# A nanobody against a Pedobacter alpha/beta hydrolase

One tyrosine stands out at this site, set in a strand between an acidic loop and a hydrophobic patch. It belongs to the target, an alpha/beta hydrolase from Pedobacter, of which this sequence may be a single domain. All structures and effects on binding described here are a model's estimates, and none has been measured.

Target: MKAFYYDIEPYKIEASGMSLTVLPMEDGTYRVCHFGNVVADLYPEITAAGIYWNGFGQLPLWFAEEIGQQIYACEI

Starting nanobody: QVQLVESGGGLVQAGGSLRLSCAASGFTGSNLRMAWYRQAPGKEREWVAAIRLGDGRTKYADSVKGRFTISRDNAKNTVYLQMNSLKPEDTAVYYCYVRLLGAYWGQGTQVTVSA

The two are predicted to dock like this:
Amino acid sequence: MKAFYYDIEPYKIEASGMSLTVLPMEDGTYRVCHFGNVVADLYPEITAAGIYWNGFGQLPLWFAEEIGQQIYACEI
Amino acid sequence: QVQLVESGGGLVQAGGSLRLSCAASGFTGSNLRMAWYRQAPGKEREWVAAIRLGDGRTKYADSVKGRFTISRDNAKNTVYLQMNSLKPEDTAVYYCYVRLLGAYWGQGTQVTVSA
């Protein structure tokens, strides 16, 4: 799976005191990394009730939601 | 509802020019990332050019640098691809791509460059 273009670069977010790197992927997912290790490939599910963030793997839901809020802020 | 409307494709002689448009609707935000891809028959889809609407940063594939220009009209959430000095190798279906809280693709517009 390819990252979305070299010049639309990864960005950093802060969540619960951790500095994370977010790489938007060509398929619409967001690859979240900590110290170069992939911790999740998050993707939004947009519904009438709101945005749900999926793909959080082993992350607690509260943390995945916090990360999703930071991604939203960078995207909007 | 997210919608992408592409236009401007057609038949043109080598050395000619075309201008493609892609209007995006159903989005809110200043940080839309829009791009053009193309797919020639029998080939994989390839990236052509990209723009970040929020700051106007652009990037081009090496095969089109100096010939193609991507530009924006933020009031309309629209990007343009000005294609100059067209070659038969540029013949492809051109797709608009939008990146905002996911990925969205247009249906494509045919560009045919005759020798």
């Amino acid at each position: 799976m390819k990252a979305f273009y070299y010049d639309i670069e990864p960005y950093k977010i802060e969540a619960s005191g951790m500095s994370l790197t977010v790489l938007p992927m060509e398929d619409g997912t967001y690859r979240v990394c900590h110290f170069g290790n992939v911790v999740a490939d998050l993707y939004p599910e947009i519904t009438a009730a709101g945005i749900y963030w999926n793909g959080f793997g082993q992350l607690p839901l509260w943390f995945a939601e916090e990360i999703g809020q930071q991604i939203y802020a960078c995207e909007i | 509802q997210v919608q992408l409307v592409e236009s401007g494709g057609g038949l043109v002689q080598a050395g000619g020019s075309l201008r493609l448009s892609c209007a995006a609707s159903g989005f809110t935000g200043s940080n839309l990332r829009m791009a053009w891809y193309r797919q020639a028959p029998g080939k994989e889809r390839e990236w052509v050019a990209a723009i970040r609407l929020g700051d106007g940063r652009t990037k081009y594939a090496d095969s089109v640098k100096g010939r193609f220009t991507i530009s924006r009209d933020n009031a309309k959430n629209t990007v343009y691809l000005q294609m100059n000095s067209l070659k038969p190798e540029d013949t492809a279906v051109y797709y608009c791509y939008v990146r905002l809280l996911g990925a969205y693709w247009g249906q494509g517009t045919q560009v045919t460059v005759s020798a």

Numbering is sequential along each chain rather than by an antibody scheme. Every change is to the binder, and each variant is compared with the parent sequence, the best design up to that point.

The tyrosine is the target's Tyr30, and the binder's CDR3 loop lies against it. The binder's framework reaches target Phe4 and Glu26, while CDR1 and CDR2 meet target Ile8 and Asp7, respectively.

## CDR3 and the strand around Tyr30

Changing leucine 100 to methionine and alanine 103 to lysine is predicted to compromise affinity. In the parent, Leu100 only grazes target Tyr30 and Glu75, and Ala103 sits lightly beside the target's Glu26–Gly28 loop. Lysine might seem suited to that acidic loop, yet the variant cannot be placed reliably on the target. Its length may be a problem, though the two changes cannot be separated.

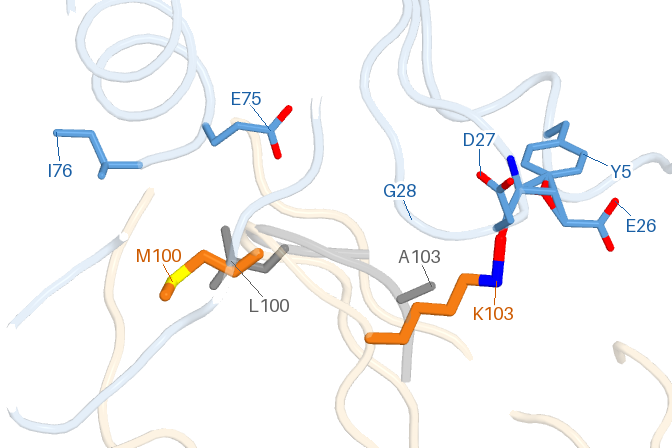
Alanine 103 to lysine and leucine 100 to methionine near target Glu26, Asp27 and Glu75, with old side chains gray, new ones orange and target residues blue. The close-ups each come from a single predicted structure, whose polar contacts are dashed; the text follows the consensus of the predictions, so the two can differ.

With arginine 99 to tyrosine and glycine 102 to arginine, predicted binding is worse than the parent's. Arg99 lies against target Pro24, Gly28 and Tyr30 and hydrogen-bonds to the backbone of Met25 and Thr29, while the backbone of Gly102 bonds to target Tyr30. No dependable pose emerges. Tyrosine cannot reproduce arginine's array of hydrogen-bond donors, and a long side chain at 102 may crowd the strand.

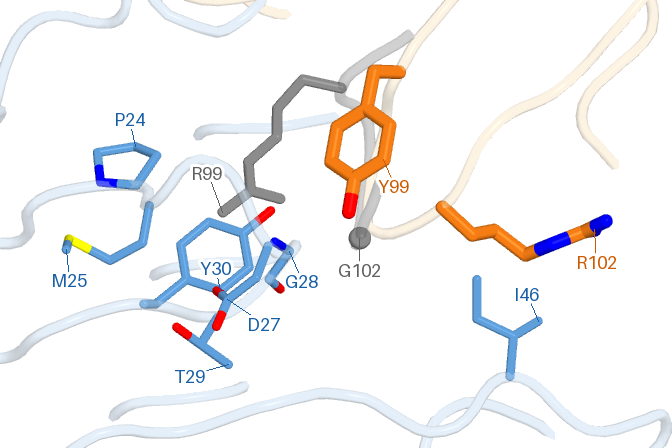
Arginine 99 to tyrosine and glycine 102 to arginine, with target Pro24, Met25, Gly28 and Tyr30.

Arginine 99 to serine, together with alanine 103 to proline, probably impairs binding, according to the model. The variant finds no settled position. Serine is likely too short to reach the target backbone as Arg99 does, and proline removes an amide hydrogen and restricts CDR3 beside target Glu26 and Asp27.

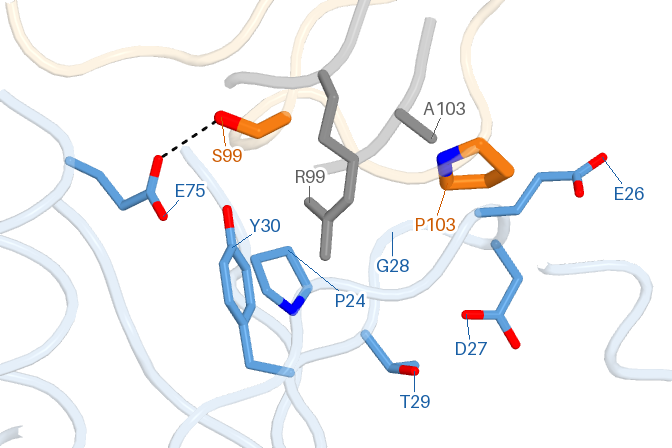
Arginine 99 to serine and alanine 103 to proline, with target Pro24, Glu26, Asp27 and Tyr30.

Once tyrosine 97 to phenylalanine and leucine 101 to phenylalanine are made, the modelled interaction is undermined. The parent's Tyr97 rests on target Phe4 and hydrogen-bonds to the backbone of Glu26. Its Leu101 bonds through the backbone to target Tyr30 and nestles against Trp53, Tyr72 and Glu75. The variant's placement is uncertain, perhaps because it lacks the hydroxyl at 97, perhaps because a rigid ring fits poorly at 101.

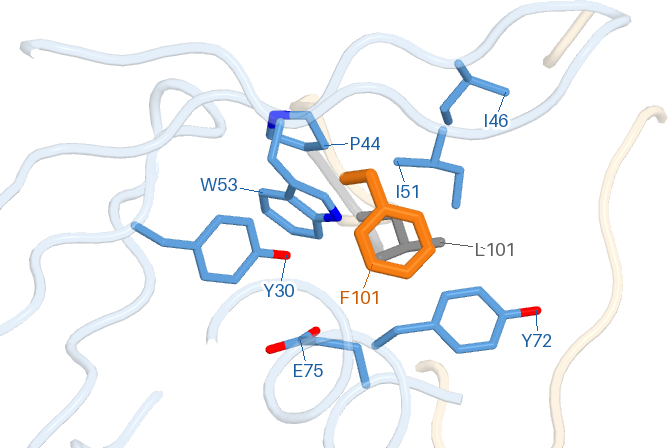
Leucine 101 to phenylalanine among target Tyr30, Ile46, Trp53 and Tyr72.

Changing tyrosine 97 to leucine and glycine 102 to serine is expected to reduce affinity. Again there is no trustworthy pose. Leucine gives up both the ring that meets target Phe4 and the hydroxyl available to Glu26. Serine could disturb a backbone shape that glycine adopts easily, and with it the bond to target Tyr30.

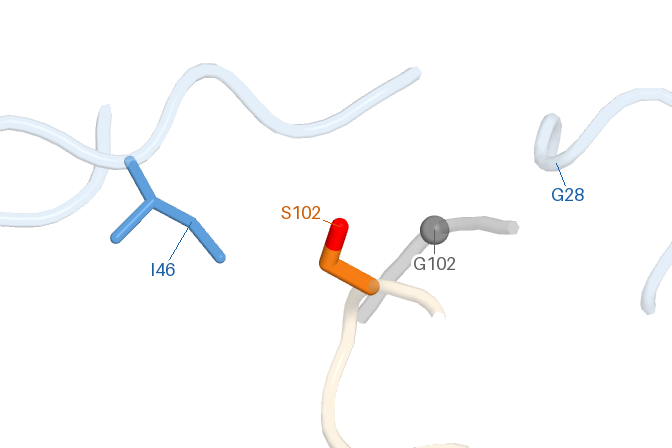
Glycine 102 to serine beside target Gly28 and Ile46.

Against the parent sequence, arginine 33 to alanine with arginine 99 to glycine is computed to bind less well. Arg33, in CDR1, leans on target Ile8, and Arg99 spans the stretch from target Pro24 to Tyr30. Trimming both removes contact surface and positive charge opposite an acidic site, which may be why no clear complex forms in the model.

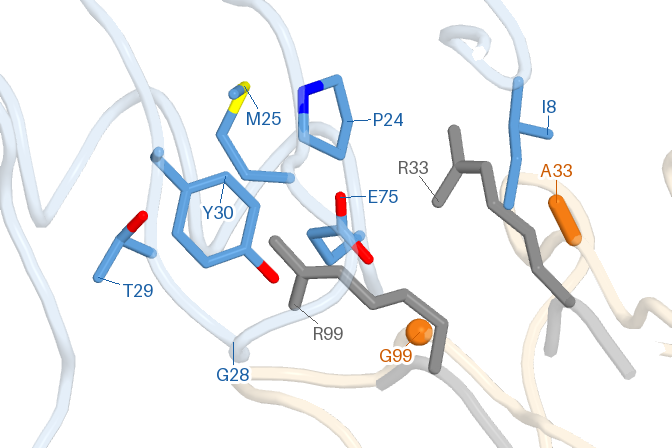
Arginine 99 to glycine and arginine 33 to alanine, with target Ile8, Pro24, Met25 and Tyr30.

## The flanks of CDR3 and the target's C-terminal end

Serine 30 to glutamine, paired with leucine 100 to isoleucine, probably makes no difference to predicted binding. In CDR1, Gln30 brushes target Ile76 just as serine does. Ile100 trades leucine's glancing contacts for packing on Ile76, which the binder's Leu101 now also reaches. The added hydrophobic contact brings no evident gain, and the parent is kept.

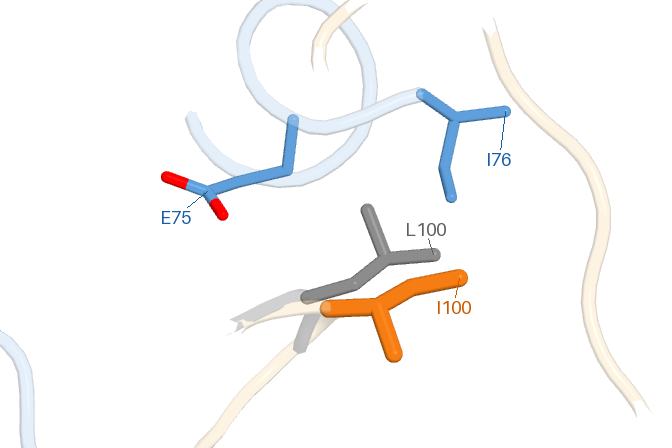
Leucine 100 to isoleucine beside target Glu75 and Ile76.

Once alanine 103 to serine is made, on its own, the predicted interaction is weakened. Alanine only skims target Glu26, Asp27 and Gly28, yet adding a hydroxyl leaves the complex without a reliable pose. The contacts do not explain this. Since lysine and proline also appear in weaker variants, the position may matter for the shape of CDR3.

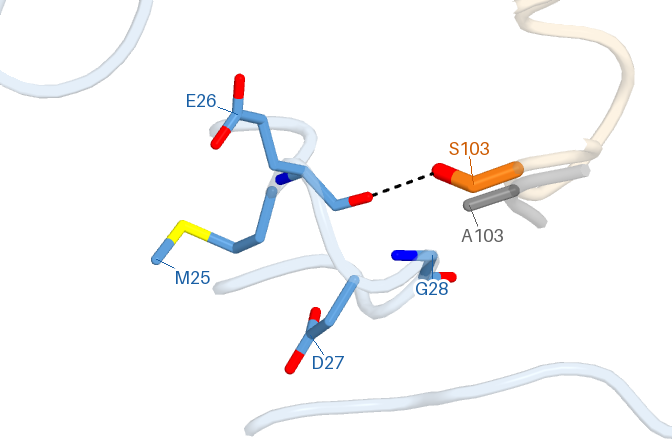
Alanine 103 to serine beside target Met25, Glu26, Asp27 and Gly28.

Changing arginine 99 to aspartate and leucine 100 to glutamine is predicted to compromise affinity. The model cannot dock this variant convincingly. Aspartate cannot donate Arg99's hydrogen bonds to the backbone of target Met25 and Thr29, and it brings a negative charge near Glu26 and Asp27. That seems a likelier cause than replacing the lightly engaged Leu100.

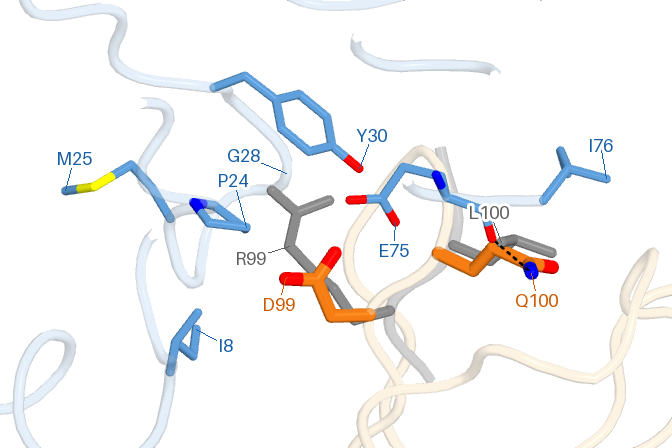
Arginine 99 to aspartate and leucine 100 to glutamine, with target Met25, Tyr30, Glu75 and Ile76.

With lysine 59 to asparagine and leucine 100 to glutamine, predicted binding is better than the parent's. Gln100 hydrogen-bonds to the backbone of target Glu75, which leucine's side chain cannot do, and packs against Ile76. In CDR2, Asn59 gives up lysine's contact with target Asp7 and finds no steady replacement. Elsewhere, the binder's Thr28 reaches target Ile76, its Arg33 bonds to the backbone of target Cys74, and its Leu101 backbone bonds to target Glu75.

The new contacts point toward glutamine, although neither change is tested alone. They also strengthen the suspicion that aspartate is the liability in the previous variant. Both changes enter the parent sequence.

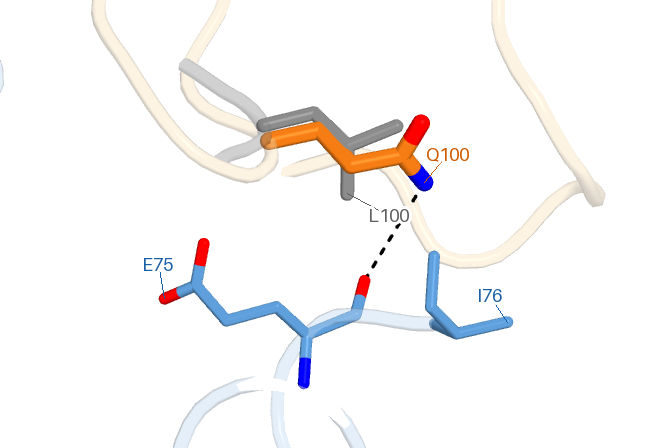
Leucine 100 to glutamine beside target Glu75 and Ile76.

Threonine 28 to proline probably improves binding, by the model's estimate. This CDR1 residue shifts from target Ile76 to Tyr72, and the binder's Gln100 gains packing on target Glu75. There are losses too: binder Arg33 no longer bonds to target Cys74, binder Arg57 loses a salt bridge with target Glu9, and binder Leu101 stops packing on Glu75. Proline stacks well on aromatic rings and may stiffen CDR1, which could outweigh those losses. The gain belongs to this single change, which is carried forward.

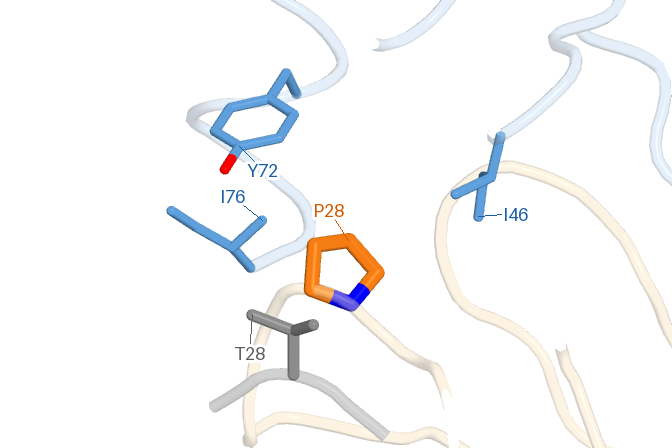
Threonine 28 to proline, with target Ile46, Tyr72 and Ile76.

## CDR1 and the pocket around Trp53

Once glycine 29 to leucine and tyrosine 104 to glycine are made, the modelled interaction is severely undermined. Binder Gly29 is only just in reach of target Ile76, as binder Tyr104 is of target Ile46, so lost contacts hardly account for the absence of a stable pose. Replacing a glycine in CDR1 and introducing one in CDR3 may instead disturb the loops themselves.

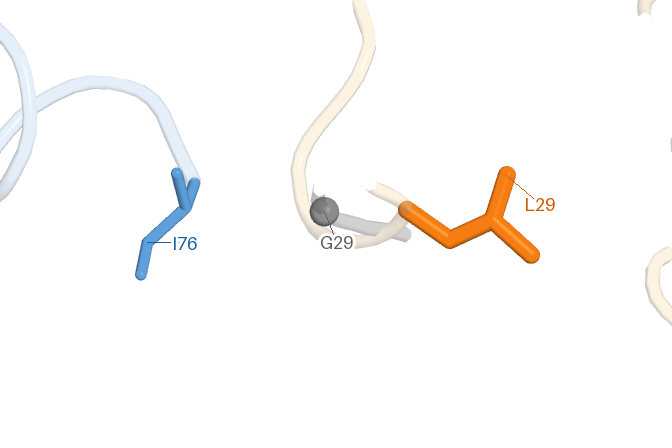
Glycine 29 to leucine near target Ile76, with the variant overlaid on the parent's pose.

Changing serine 30 to asparagine and leucine 101 to tyrosine is expected to cut affinity sharply. Asn30 loses serine's faint contact with target Ile76. The parent's Leu101 sits among target Ile46, Trp53 and Tyr72, and tyrosine extends this to Pro44, Ile51 and Glu75 while bonding to the backbone of Tyr72 and Ile76.

Despite that wider reach, the backbone bond from binder position 101 to target Glu75 disappears, as do binder Gly102's bond to target Tyr30 and binder Gln100's packing on Glu75. The large ring may push CDR3 out of register, a reading that also fits the phenylalanine variant.

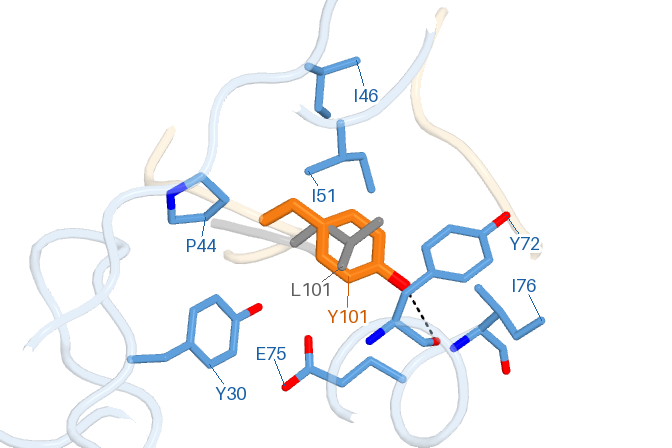
Leucine 101 to tyrosine among target Tyr30, Pro44, Ile51, Tyr72 and Glu75.

Compared with the parent sequence, asparagine 59 to valine with glutamine 100 to tyrosine is computed to bind less well. Val59 packs on target Tyr6, where asparagine is barely in range, and the binder's Asn31 gains a bond to the backbone of target Ile76. Tyr100, however, only brushes Ile76 and forfeits glutamine's hydrogen bond and packing with target Glu75. That loss plausibly outweighs the gains.

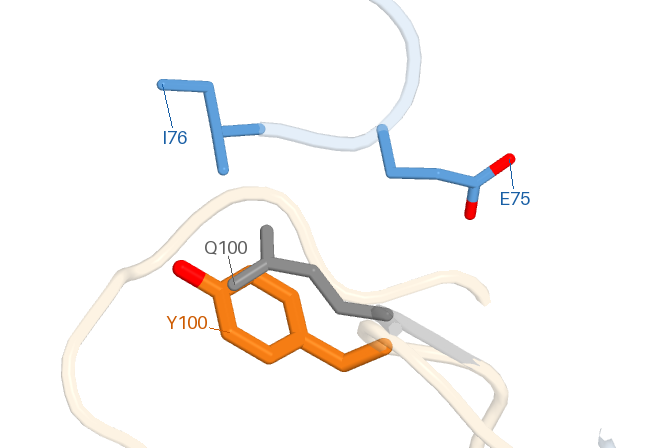
Glutamine 100 to tyrosine beside target Glu75 and Ile76.

Arginine 33 to histidine, together with leucine 101 to asparagine, probably impairs predicted binding severely. No credible pose remains. In this parent, Arg33 bonds to the backbone of target Asp7, which the shorter histidine may not reach. Asparagine puts a polar amide where leucine meets target Ile46, Trp53 and Tyr72, and burying it there is likely costly.

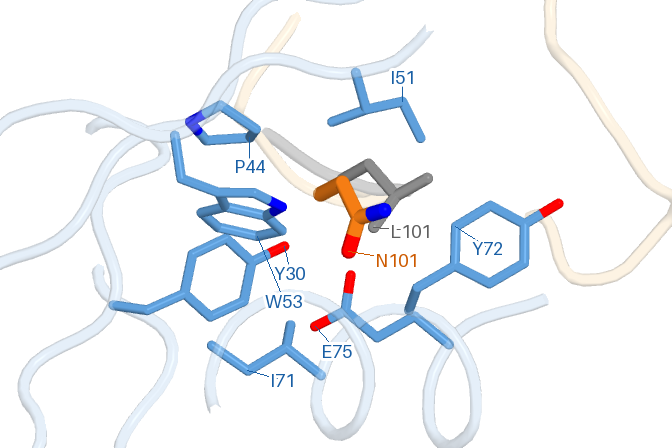
Leucine 101 to asparagine near target Tyr30, Trp53 and Tyr72, with the variant overlaid on the parent's pose.

Once arginine 33 to tyrosine and leucine 101 to isoleucine are made, the predicted interaction is strengthened. Tyr33 bonds to the backbone of target Tyr6 and lies across Asp7 and Ile8, while the binder's Arg52 takes over the bond to Asp7's backbone. Ile101 keeps leucine's packing and its backbone bonds to target Tyr30 and Glu75, and adds Pro44 and Ile51. Its branched shape seems to fill the pocket without displacing the loop. Either change could supply the gain, and both are kept.

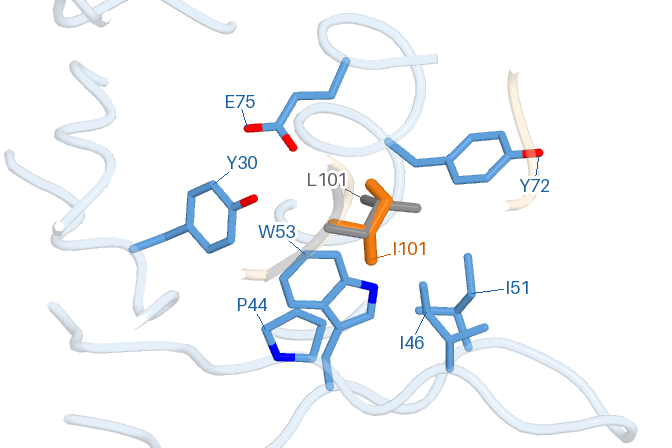
Leucine 101 to isoleucine among target Tyr30, Pro44, Ile46, Ile51, Trp53 and Tyr72.

## The whole interface

This last variant is the best overall, carrying Pro28, Tyr33, Asn59, Gln100 and Ile101. It is predicted to bind far better than the starting nanobody, although the modelled interface is only moderately certain.

Final nanobody: QVQLVESGGGLVQAGGSLRLSCAASGFPGSNLYMAWYRQAPGKEREWVAAIRLGDGRTNYADSVKGRFTISRDNAKNTVYLQMNSLKPEDTAVYYCYVRQIGAYWGQGTQVTVSA

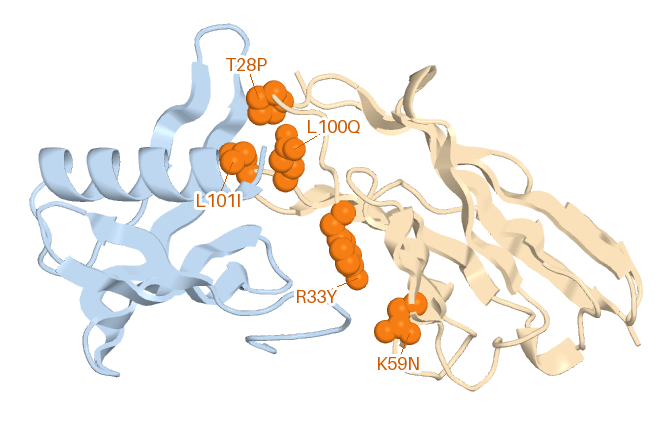
The final complex, with the target pale blue, the binder pale orange and side chains that differ from the start as orange spheres.

The predictions favor a CDR3 whose backbone bonds to target Tyr30 at positions 101 and 102. Binder position 101 wants a branched aliphatic side chain for the pocket formed by target Pro44, Ile46, Ile51, Trp53 and Tyr72. Glutamine suits binder position 100, where it bonds to target Glu75, and arginine suits 99, where it bonds to target Met25 and Tyr30.

Around that core, the models favor binder Pro28 against target Tyr72, and binder Tyr37 and Tyr97 bonding to target Glu26. The target's Tyr6–Ile8 loop takes aromatic packing from binder Tyr33 and Trp47, with hydrogen bonds to Asp7 from binder Arg52 and, in the final model, Asn59.

The predictions argue against aromatic or polar residues at binder position 101, a ring at 100, and replacing Arg99, Tyr97, Gly102 or Ala103. Only the changes to Pro28 and Ser103 are tested alone, so the other preferences are inferences from paired changes. Throughout, extra contacts appear to be worth less than keeping CDR3's backbone in place.